# Reading a nanobody interface, one replacement at a time

The starting design is a 125-residue nanobody set against a zinc- or iron-chelating domain-containing protein from Spirochaetaceae. Its CDR2 loop rests on the target's Phe20 and the stretch from Val50 to Gly53, while its CDR3 loop reaches from there to the target's Trp92, Arg93 and His94. All structures and binding effects described here are computed, not measured.

Target sequence: MEKRFFCTQCGICCRYEEGFVFLSPRDLERLASFLGEEQDQVVEQHCRWVPLGAMDQLSLREQPNHDCVFWRDGGCLVYEARPLQCRTYPLWRHILEEPQGWNQEAESCPGIGIGRRVSLRAEKRSLRERQREQPVTRPRSESGAGRK

Starting nanobody: QVQLVESGGGVVQTGDSLMLSCTVSGHTDSIELYGWFRQTPRKQREFVAAIFSDKDFTIYGNSVKGRFTVSRDNAKNMVYLRMNSLKPEDTAVYFCAVEITIEGFVGRENYYDYWGQGTQVTVSS

A model of the two together, with the target as the first chain:
Amino acid sequence: MEKRFFCTQCGICCRYEEGFVFLSPRDLERLASFLGEEQDQVVEQHCRWVPLGAMDQLSLREQPNHDCVFWRDGGCLVYEARPLQCRTYPLWRHILEEPQGWNQEAESCPGIGIGRRVSLRAEKRSLRERQREQPVTRPRSESGAGRK
Amino acid sequence: QVQLVESGGGVVQTGDSLMLSCTVSGHTDSIELYGWFRQTPRKQREFVAAIFSDKDFTIYGNSVKGRFTVSRDNAKNMVYLRMNSLKPEDTAVYFCAVEITIEGFVGRENYYDYWGQGTQVTVSS
């Protein structure tokens, strides 16, 4: 089956469910530039540290209803500067490599199945970018204890 | 490869408590997230709870928050779900599952890599 995608900016992938938007160093730089904030400000005001394995990983915060921190008034405030994770959706490993992944994701995302054809080259590029741009991390000992 | 086996299901009364266990074996060092899901015959699997492999950082579905507690014992390779104040709506087959690398979503079944066979919980009214 030919894969097609066009983001309708519906917000379904940004809303309602607990989840994580992990940020690479380039993502943090892009967000800081877009918002006109220092990187430390972006981390303090819009992000949280997620304990995964031996390290904490940097993710965007969520609102109390589990919307992404940047989902406001029917749109993403940082769409043009959205993190790589958001920019590559739906070209993610579980969606592309699992036998029913694309069809299952289409049940949630109205942009799947419409728009431009997604080439195999674009799929491979997306997976490479996600692998190459690893999330910002910090040692676990710095979480919550007042150490800096 | 990771193998998961649930146990502890059964028939209980409304208001009762029950604890489910999940025995985890295989290559457990690579796991980032343990999850619990449940399913009735006519619905997709519903997210119940998740716990990170190296921290007591927990995530709960809205329908069980405040009543259920997920925990783990890495020394025993066990994951637990303590279910308090059970209701007839909690009747389901409960599955333990793992996500090797969190890709973004933690409450969607298609992102979990390995699954147990499930254990039945029935709550009588």
């Amino acid at each position: 089956m030919e894969k097609r995608f066009f983001c309708t900016q519906c917000g379904i992938c940004c809303r309602y469910e607990e989840g994580f938007v992990f940020l690479s160093p380039r993502d943090l730089e892009r967000l800081a530039s877009f918002l006109g904030e220092e990187q430390d400000q972006v981390v303090e005001q819009h992000c949280r540290w997620v304990p995964l394995g031996a390290m904490d990983q940097l993710s965007l915060r969520e609102q109390p209803n589990h919307d992404c921190v940047f989902w406001r008034d029917g749109g993403c405030l940082v769409y043009e500067a959205r993190p790589l994770q958001c920019r590559t959706y739906p070209l993610w490993r579980h969606i592309l490599e699992e036998p029913q992944g694309w069809n299952q994701e289409a049940e949630s995302c109205p942009g799947i199945g419409i728009g431009r054809r997604v080439s195999l080259r674009a799929e491979k590029r997306s997976l490479r970018e996600r692998q190459r741009e690893q999330p910002v991390t910090r040692p676990r000992s710095e979480s919550g204890a007042g150490r800096k | 490869q990771v193998q998961l086996v649930e146990s502890g299901g059964g028939v209980v009364q409304t208001g009762d408590s029950l604890m489910l266990s999940c025995t985890v074996s295989g290559h457990t060092d690579s796991i980032e997230l343990y999850g619990w899901f449940r399913q009735t015959p006519r619905k997709q699997r519903e997210f119940v709870a998740a716990i990170f492999s190296d921290k007591d950082f927990t995530i709960y579905g809205n329908s069980v928050k405040g009543r259920f507690t997920v925990s783990r014992d890495n020394a025993k390779n066990m994951v637990y779900l303590r279910m308090n104040s059970l209701k007839p709506e909690d009747t389901a087959v409960y599955f333990c599952a793992v996500e090797i690398t969190i890709e973004g979503f933690v409450g969607r079944e298609n992102y979990y890599d390995y699954w147990g066979q499930g254990t039945q919980v029935t709550v009588s009214s």

Residues are numbered sequentially along each chain, without an antibody numbering scheme. Every replacement is in the binder, and each candidate is built from and compared with the best design so far.

## CDR3 and its CDR2 neighbours

If you tried Y111R in the binder, what outcome would you anticipate? A large decline in predicted binding. The binder's Tyr111 lies against the target's Trp92, His94 and Ile95 and hydrogen-bonds to its Glu105. With arginine, no reliable pose emerges. A flexible, charged chain is probably a poor substitute for a flat ring on this largely nonpolar patch.

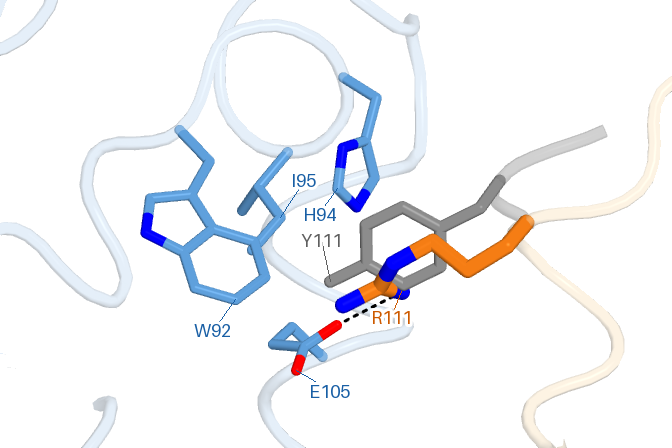
Y111R beside the target's Trp92, His94, Ile95 and Glu105, with the old side chain gray, the new one orange and target residues blue. Here and below, any dashes link polar atoms that lie close in one sampled model; the text follows the consensus of the predictions, so the two can differ.

How do I59G and F105V together alter the interaction? It is predicted to be greatly diminished. The binder's Ile59 touches the target's Glu18 and Phe20, and its Phe105 touches the target's Cys13 and Trp92. The candidate cannot be placed with confidence. Both replacements remove hydrophobic bulk, so either could be responsible.

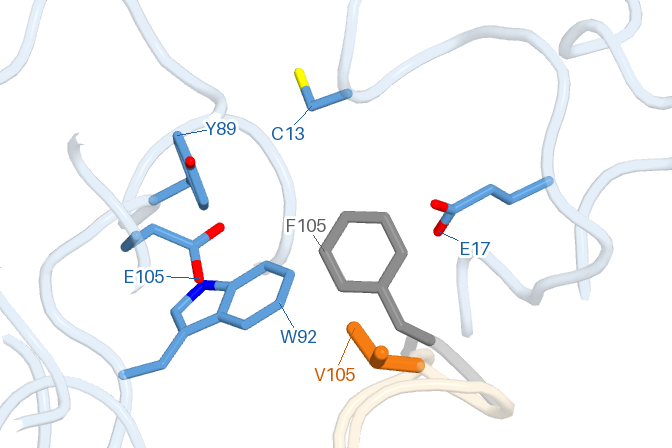
F105V near the target's Cys13, Tyr89 and Trp92.

What do F52L and Y111F do to binding? They strengthen it greatly in the prediction. The binder's Leu52 keeps contact with the target's Pro51 and Leu52 but leaves Phe20 and Val50. Its Phe111 gives up the hydrogen bond to the target's Glu105, while keeping the ring contacts and the backbone bond to His94.

Nearby, the binder's Ile102 shifts from the target's Leu52 to Phe20, and its Phe105 gains the target's Tyr89. The loops may be settling more comfortably, though neither replacement can take the credit alone. Both are carried forward.

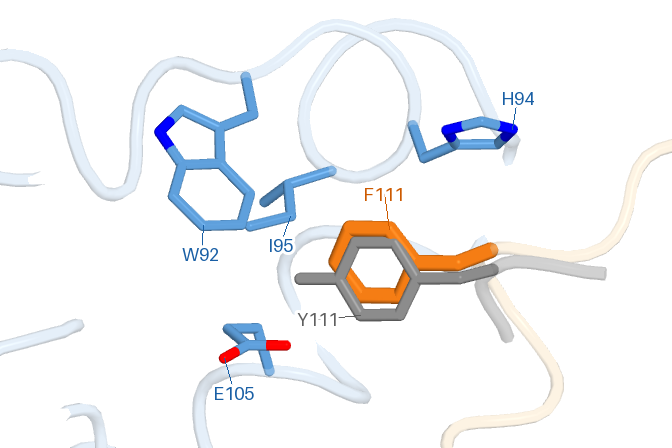
Y111F beside the target's Trp92, His94, Ile95 and Glu105.

What would you expect from F57L with G104P? A steep decline in predicted binding, with no dependable pose. The binder's Phe57 now rests on the target's Phe20, and its Gly104 forms a backbone-to-backbone hydrogen bond with that same residue. Proline restricts the backbone and lacks an amide hydrogen, which could disrupt this pairing, but the loss of the ring at 57 may also count.

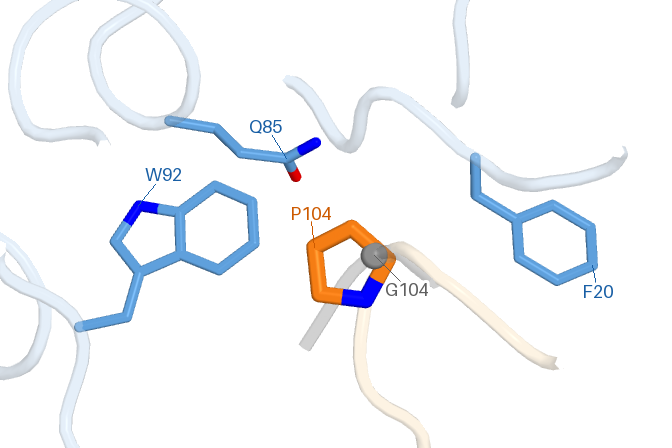
G104P near the target's Phe20, Gln85 and Trp92.

How does the pair D54S and G104L change the interaction? The modelled interaction is much weaker. At binder position 54, serine trades a salt bridge with the target's Arg140 for contact with Pro51 and a hydrogen bond to its backbone. The binder's Leu104 keeps the bond to the target's Phe20 and reaches Trp92, but the neighbouring Glu103 loses its bonds to the backbone of the target's Arg93 and His94. Crowding by leucine is a plausible cause, although it is not tested alone.

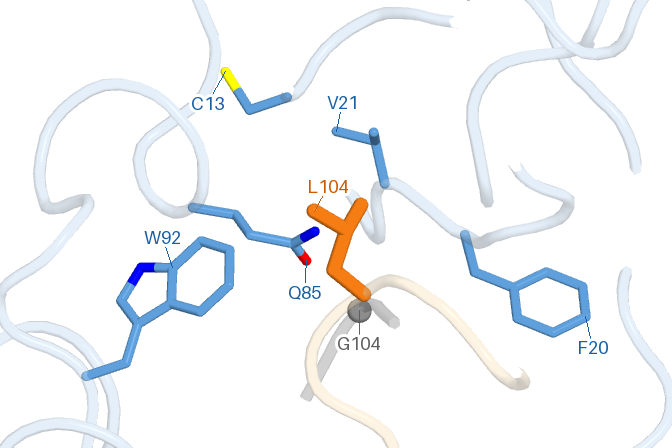
G104L among the target's Cys13, Phe20, Val21, Gln85 and Trp92.

## The flanks of the interface

What do E32L and N110L do to binding? Nothing notable; predicted binding holds steady. In CDR1, Leu32 touches the target's Leu52 just as glutamate does. In CDR3, Leu110 leaves the target's Gln104 for Ile95, Glu98 and Gly101. The added hydrophobic surface brings no evident gain, and neither replacement is kept.

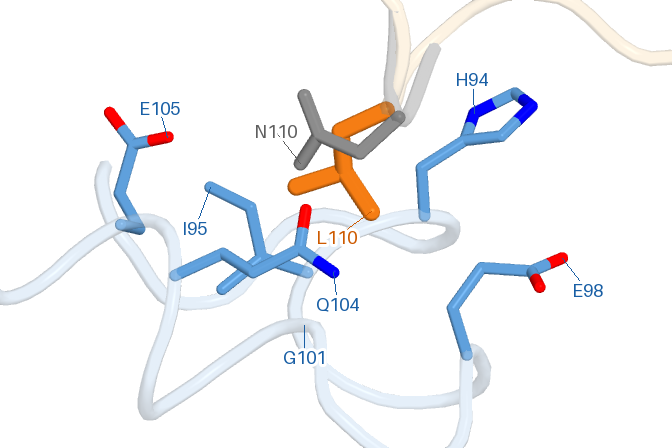
N110L near the target's Ile95, Glu98, Gly101 and Gln104.

If you tried N110H instead, what would you anticipate? Essentially no change in the prediction. Histidine keeps asparagine's contact with the target's Gln104, adds Gly101 and hydrogen-bonds to Glu105. Since quite different side chains fare alike, binder position 110 seems to contribute little. Asparagine stays.

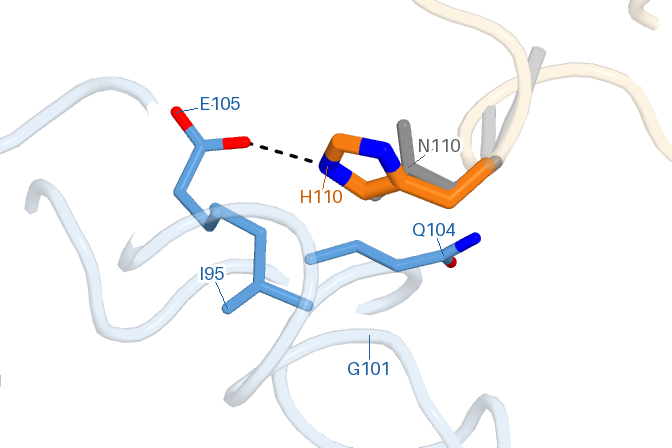
N110H beside the target's Gly101, Gln104 and Glu105.

How does L52Y alter the interaction? It leaves the computed strength about the same. Tyrosine spreads beyond the target's Pro51 and Leu52 to Phe20 and Val50, while the binder's Phe57 loses its contact with the target's Phe20. The gain and loss may offset each other, and leucine is retained.

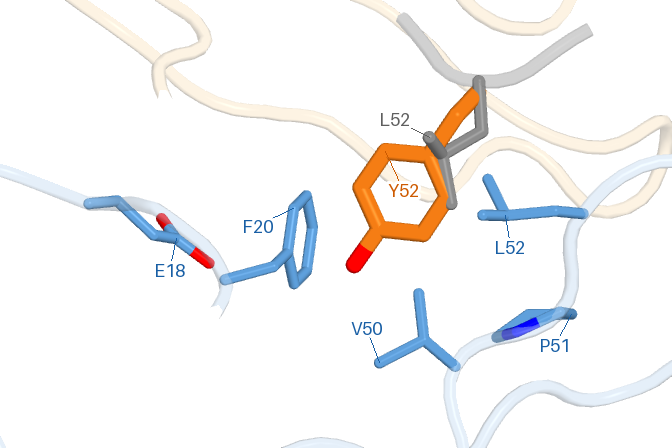
L52Y against the target's Phe20, Val50, Pro51 and Leu52.

## CDR3 against the target's helices

What does F111W do to binding? It is predicted to weaken it severely. The binder's Phe111 fits against the target's Trp92, His94 and Ile95, whereas tryptophan yields no trustworthy pose. Being aromatic is apparently not enough, and the fused rings may be too large for the site.

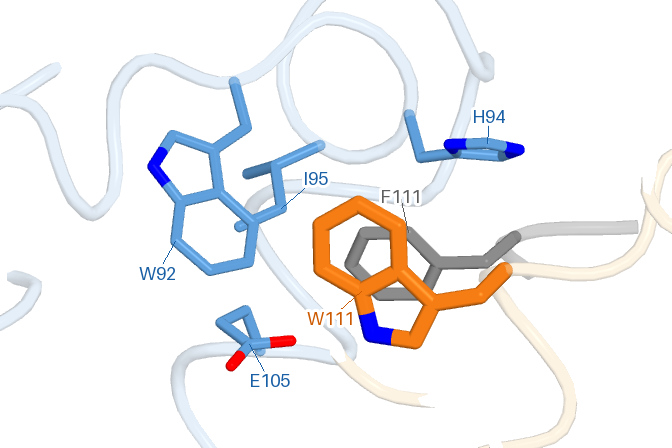
F111W beside the target's Trp92, His94 and Ile95.

What outcome would you expect from R108K with F111N? A large drop in modelled binding. The binder's Lys108 preserves arginine's salt bridges to the target's Glu17 and Glu105 and adds a hydrogen bond to Ser108. Its Asn111 still holds the target's His94 but loses Trp92 and Ile95. With the charge pairing intact, the missing ring is the likelier cause, though the replacements are not separated.

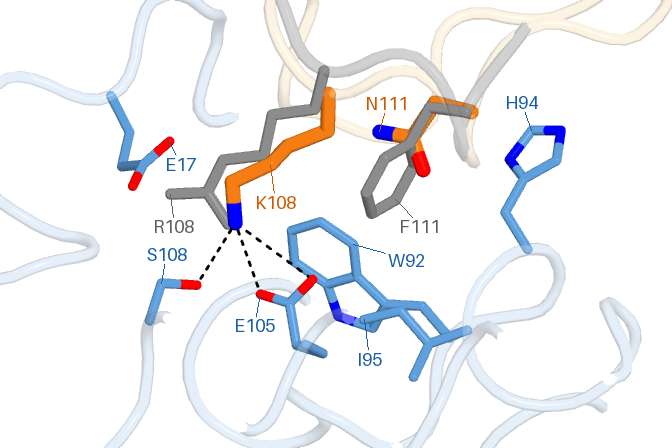
R108K and F111N near the target's Glu17, Trp92, His94, Ile95 and Glu105.

## Along the target's Glu17–Phe20 loop and Pro51

How does D54A alter the interaction? The interaction is predicted to be enhanced. The binder's Asp54 forms a salt bridge with the target's Arg140; alanine gives this up and settles against Pro51. An exposed salt bridge often earns little because water competes for both charges, so a small nonpolar contact may serve better here. D54A joins the best design so far.

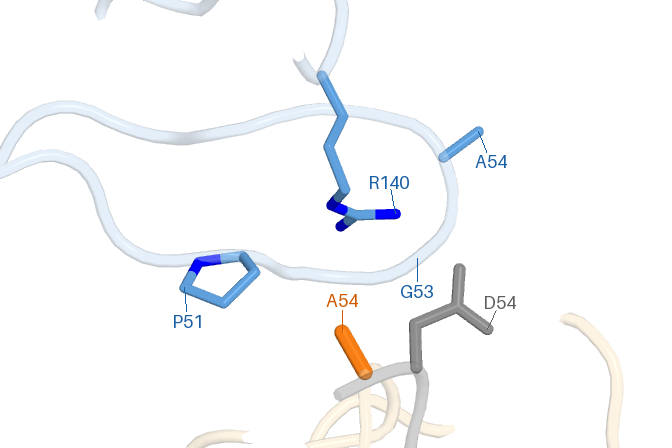
D54A near the target's Pro51, Gly53 and Arg140.

What does V106F do to binding? It sharply weakens predicted binding. The binder's Val106 sits on the target's Gly19 and Phe20. Phenylalanine adds Glu18, but the adjacent binder residue, Phe105, loses the target's Cys13. The larger side chain may push this part of CDR3 out of position.

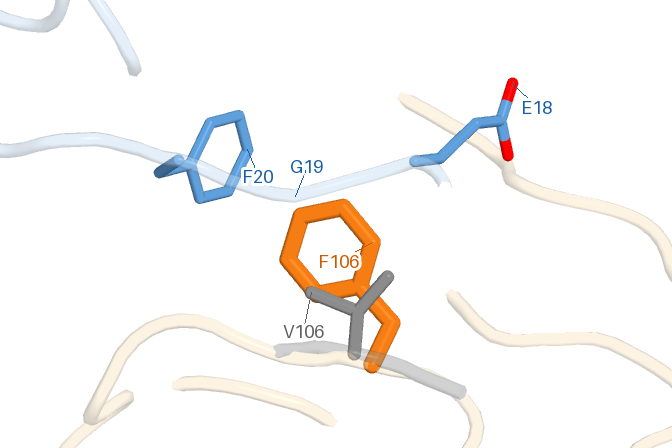
V106F against the target's Glu18, Gly19 and Phe20.

If you tried R108M, what would you anticipate? A decline in predicted binding. The binder's Arg108 pairs with the target's Glu17 and Glu105, while methionine, long but uncharged, only grazes the target's Ser108. This single replacement suggests that the acidic patch needs a positive partner.

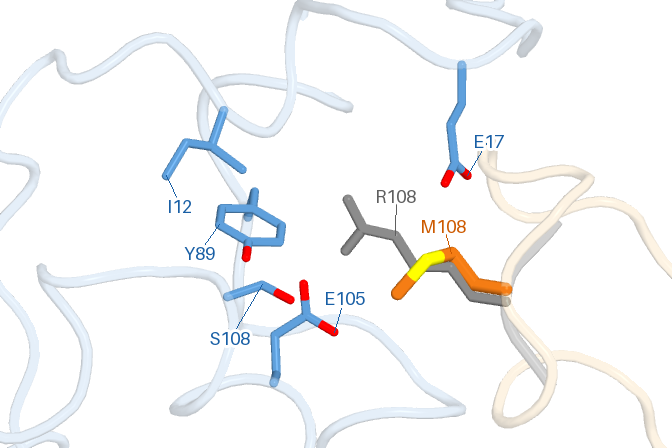
R108M near the target's Glu17, Glu105 and Ser108.

How does F57Y affect the interaction? It leaves it essentially unaltered in the model. The ring stays on the target's Phe20, and the new hydroxyl forms hydrogen bonds with Glu18 and Arg48. These may only repay the cost of displacing water, and the binder keeps Phe57.

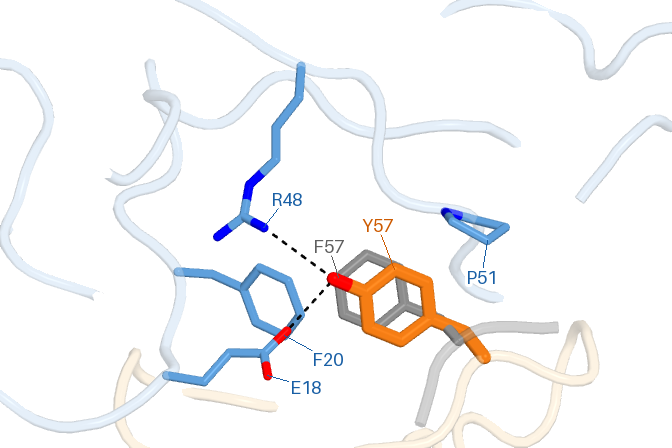
F57Y beside the target's Glu18, Phe20 and Arg48.

## CDR3 around the target's Trp92, with CDR2 alongside

What do A54P and F105Y do to binding? They are predicted to weaken it. At binder position 54, contact moves from the target's Pro51 to Gly53. The binder's Tyr105 keeps the target's Trp92 and hydrogen-bonds to Glu105, but loses Cys13 and Tyr89. The hydroxyl may draw the ring out of its seat, or proline may reshape CDR2; the pair cannot tell us which matters.

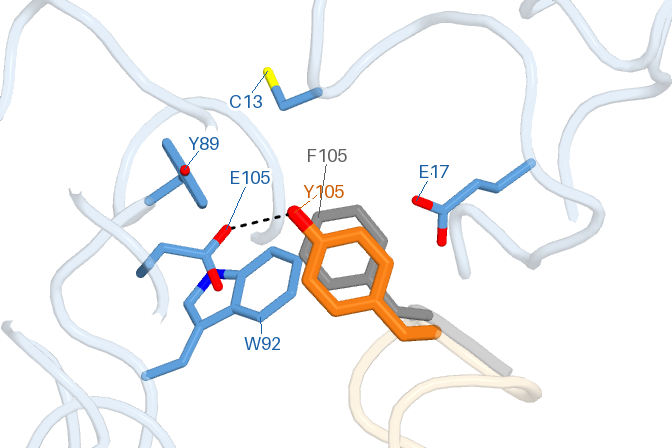
F105Y among the target's Cys13, Tyr89, Trp92 and Glu105.

What would you expect from I102V with E103L? Lower predicted binding. The binder's Val102 keeps isoleucine's contacts with the target's Phe20 and Phe22 and adds Leu52. Its Leu103 merely touches the target's His94, losing glutamate's hydrogen bonds to that residue and to the backbone at Arg93. The binder's Phe111 and Asp113 also lose their bonds to the target's His94. This unravelling points toward E103L, although valine may contribute.

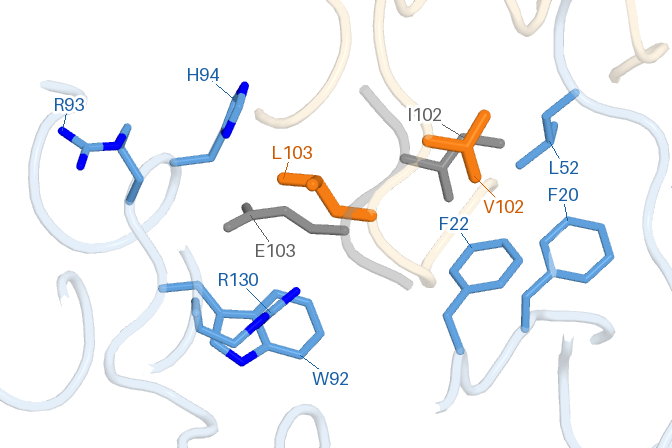
E103L and I102V near the target's Phe20, Phe22, Trp92, Arg93 and His94.

How do L52F and F111V alter the interaction? It is greatly diminished in the prediction. The binder's Phe52 adds the target's Val50 to leucine's contacts, while its Ala54 slips off the target's Pro51. Its Val111, like asparagine earlier, holds the target's His94 but loses Trp92 and Ile95. That repeated loss makes position 111 the stronger suspect, without clearing L52F.

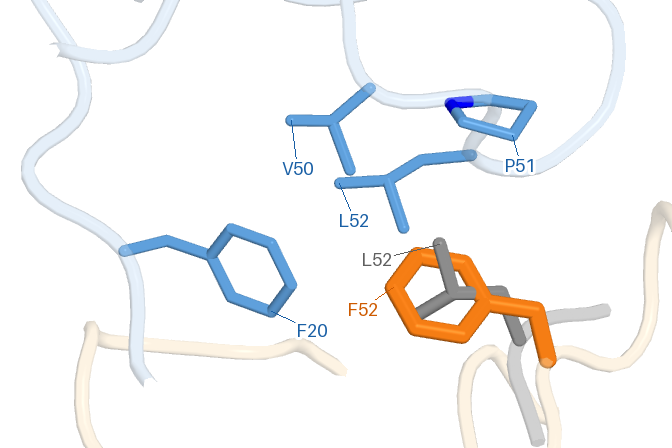
L52F against the target's Phe20, Val50, Pro51 and Leu52.

What does F111Y do to binding? Little; predicted binding stays level. Tyrosine keeps the contacts with the target's Trp92, His94 and Ile95 and restores the hydrogen bond to Glu105, so the hydroxyl appears optional. This hints that F52L mattered in the earlier paired gain, yet tyrosine also does about as well as leucine at 52, and the contacts leave that gain unexplained. Phe111 stays.

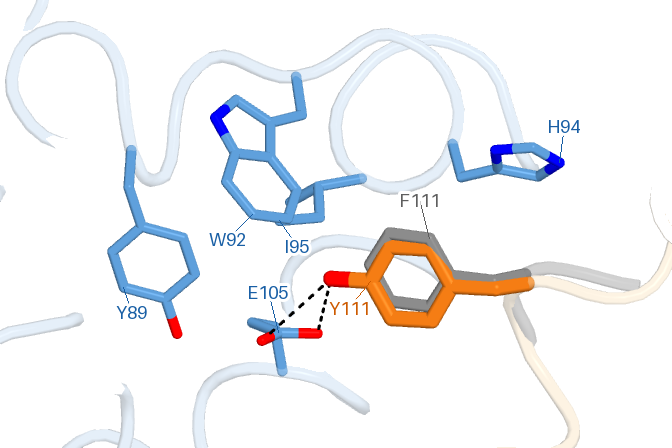
F111Y beside the target's Trp92, His94, Ile95 and Glu105.

## What this target wants from a binder

The best design overall carries F52L, D54A and Y111F. It is predicted to bind far better than the starting design, and its interface is modelled with confidence.

Final nanobody: QVQLVESGGGVVQTGDSLMLSCTVSGHTDSIELYGWFRQTPRKQREFVAAILSAKDFTIYGNSVKGRFTVSRDNAKNMVYLRMNSLKPEDTAVYFCAVEITIEGFVGRENFYDYWGQGTQVTVSS

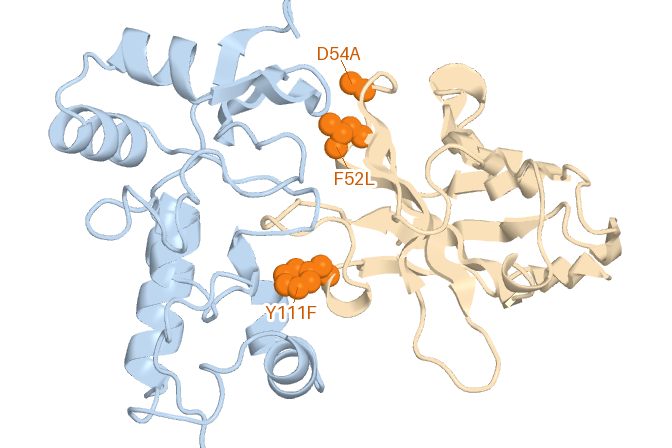
The final complex, with the target pale blue, the binder pale orange and side chains that differ from the start as orange spheres.

The predictions favor an interface carried mainly by CDR3. Binder position 111 suits phenylalanine or tyrosine against the target's Trp92, His94 and Ile95. Position 108 prefers a positive charge between the target's Glu17 and Glu105, and position 106 suits compact valine. On evidence from paired replacements only, the binder also does best keeping Glu103 for its hydrogen bonds, Gly104 against the target's backbone and Phe105 beside the target's Cys13, Tyr89 and Trp92.

In CDR2, the predictions favor alanine over aspartate at 54, leucine or tyrosine at 52, and phenylalanine or tyrosine at 57, covering the target's Pro51 and Phe20. Binder positions 32 and 110 appear tolerant.

The changes to avoid, by these predictions, are small, charged or oversized side chains at 111, extra bulk at 106, loss of the charge at 108 and probably any disturbance of positions 103 to 105. Extra hydrogen bonds from positions 57, 110 and 111 bring no clear computed benefit, so the fit of the existing contacts seems to matter more than adding new ones.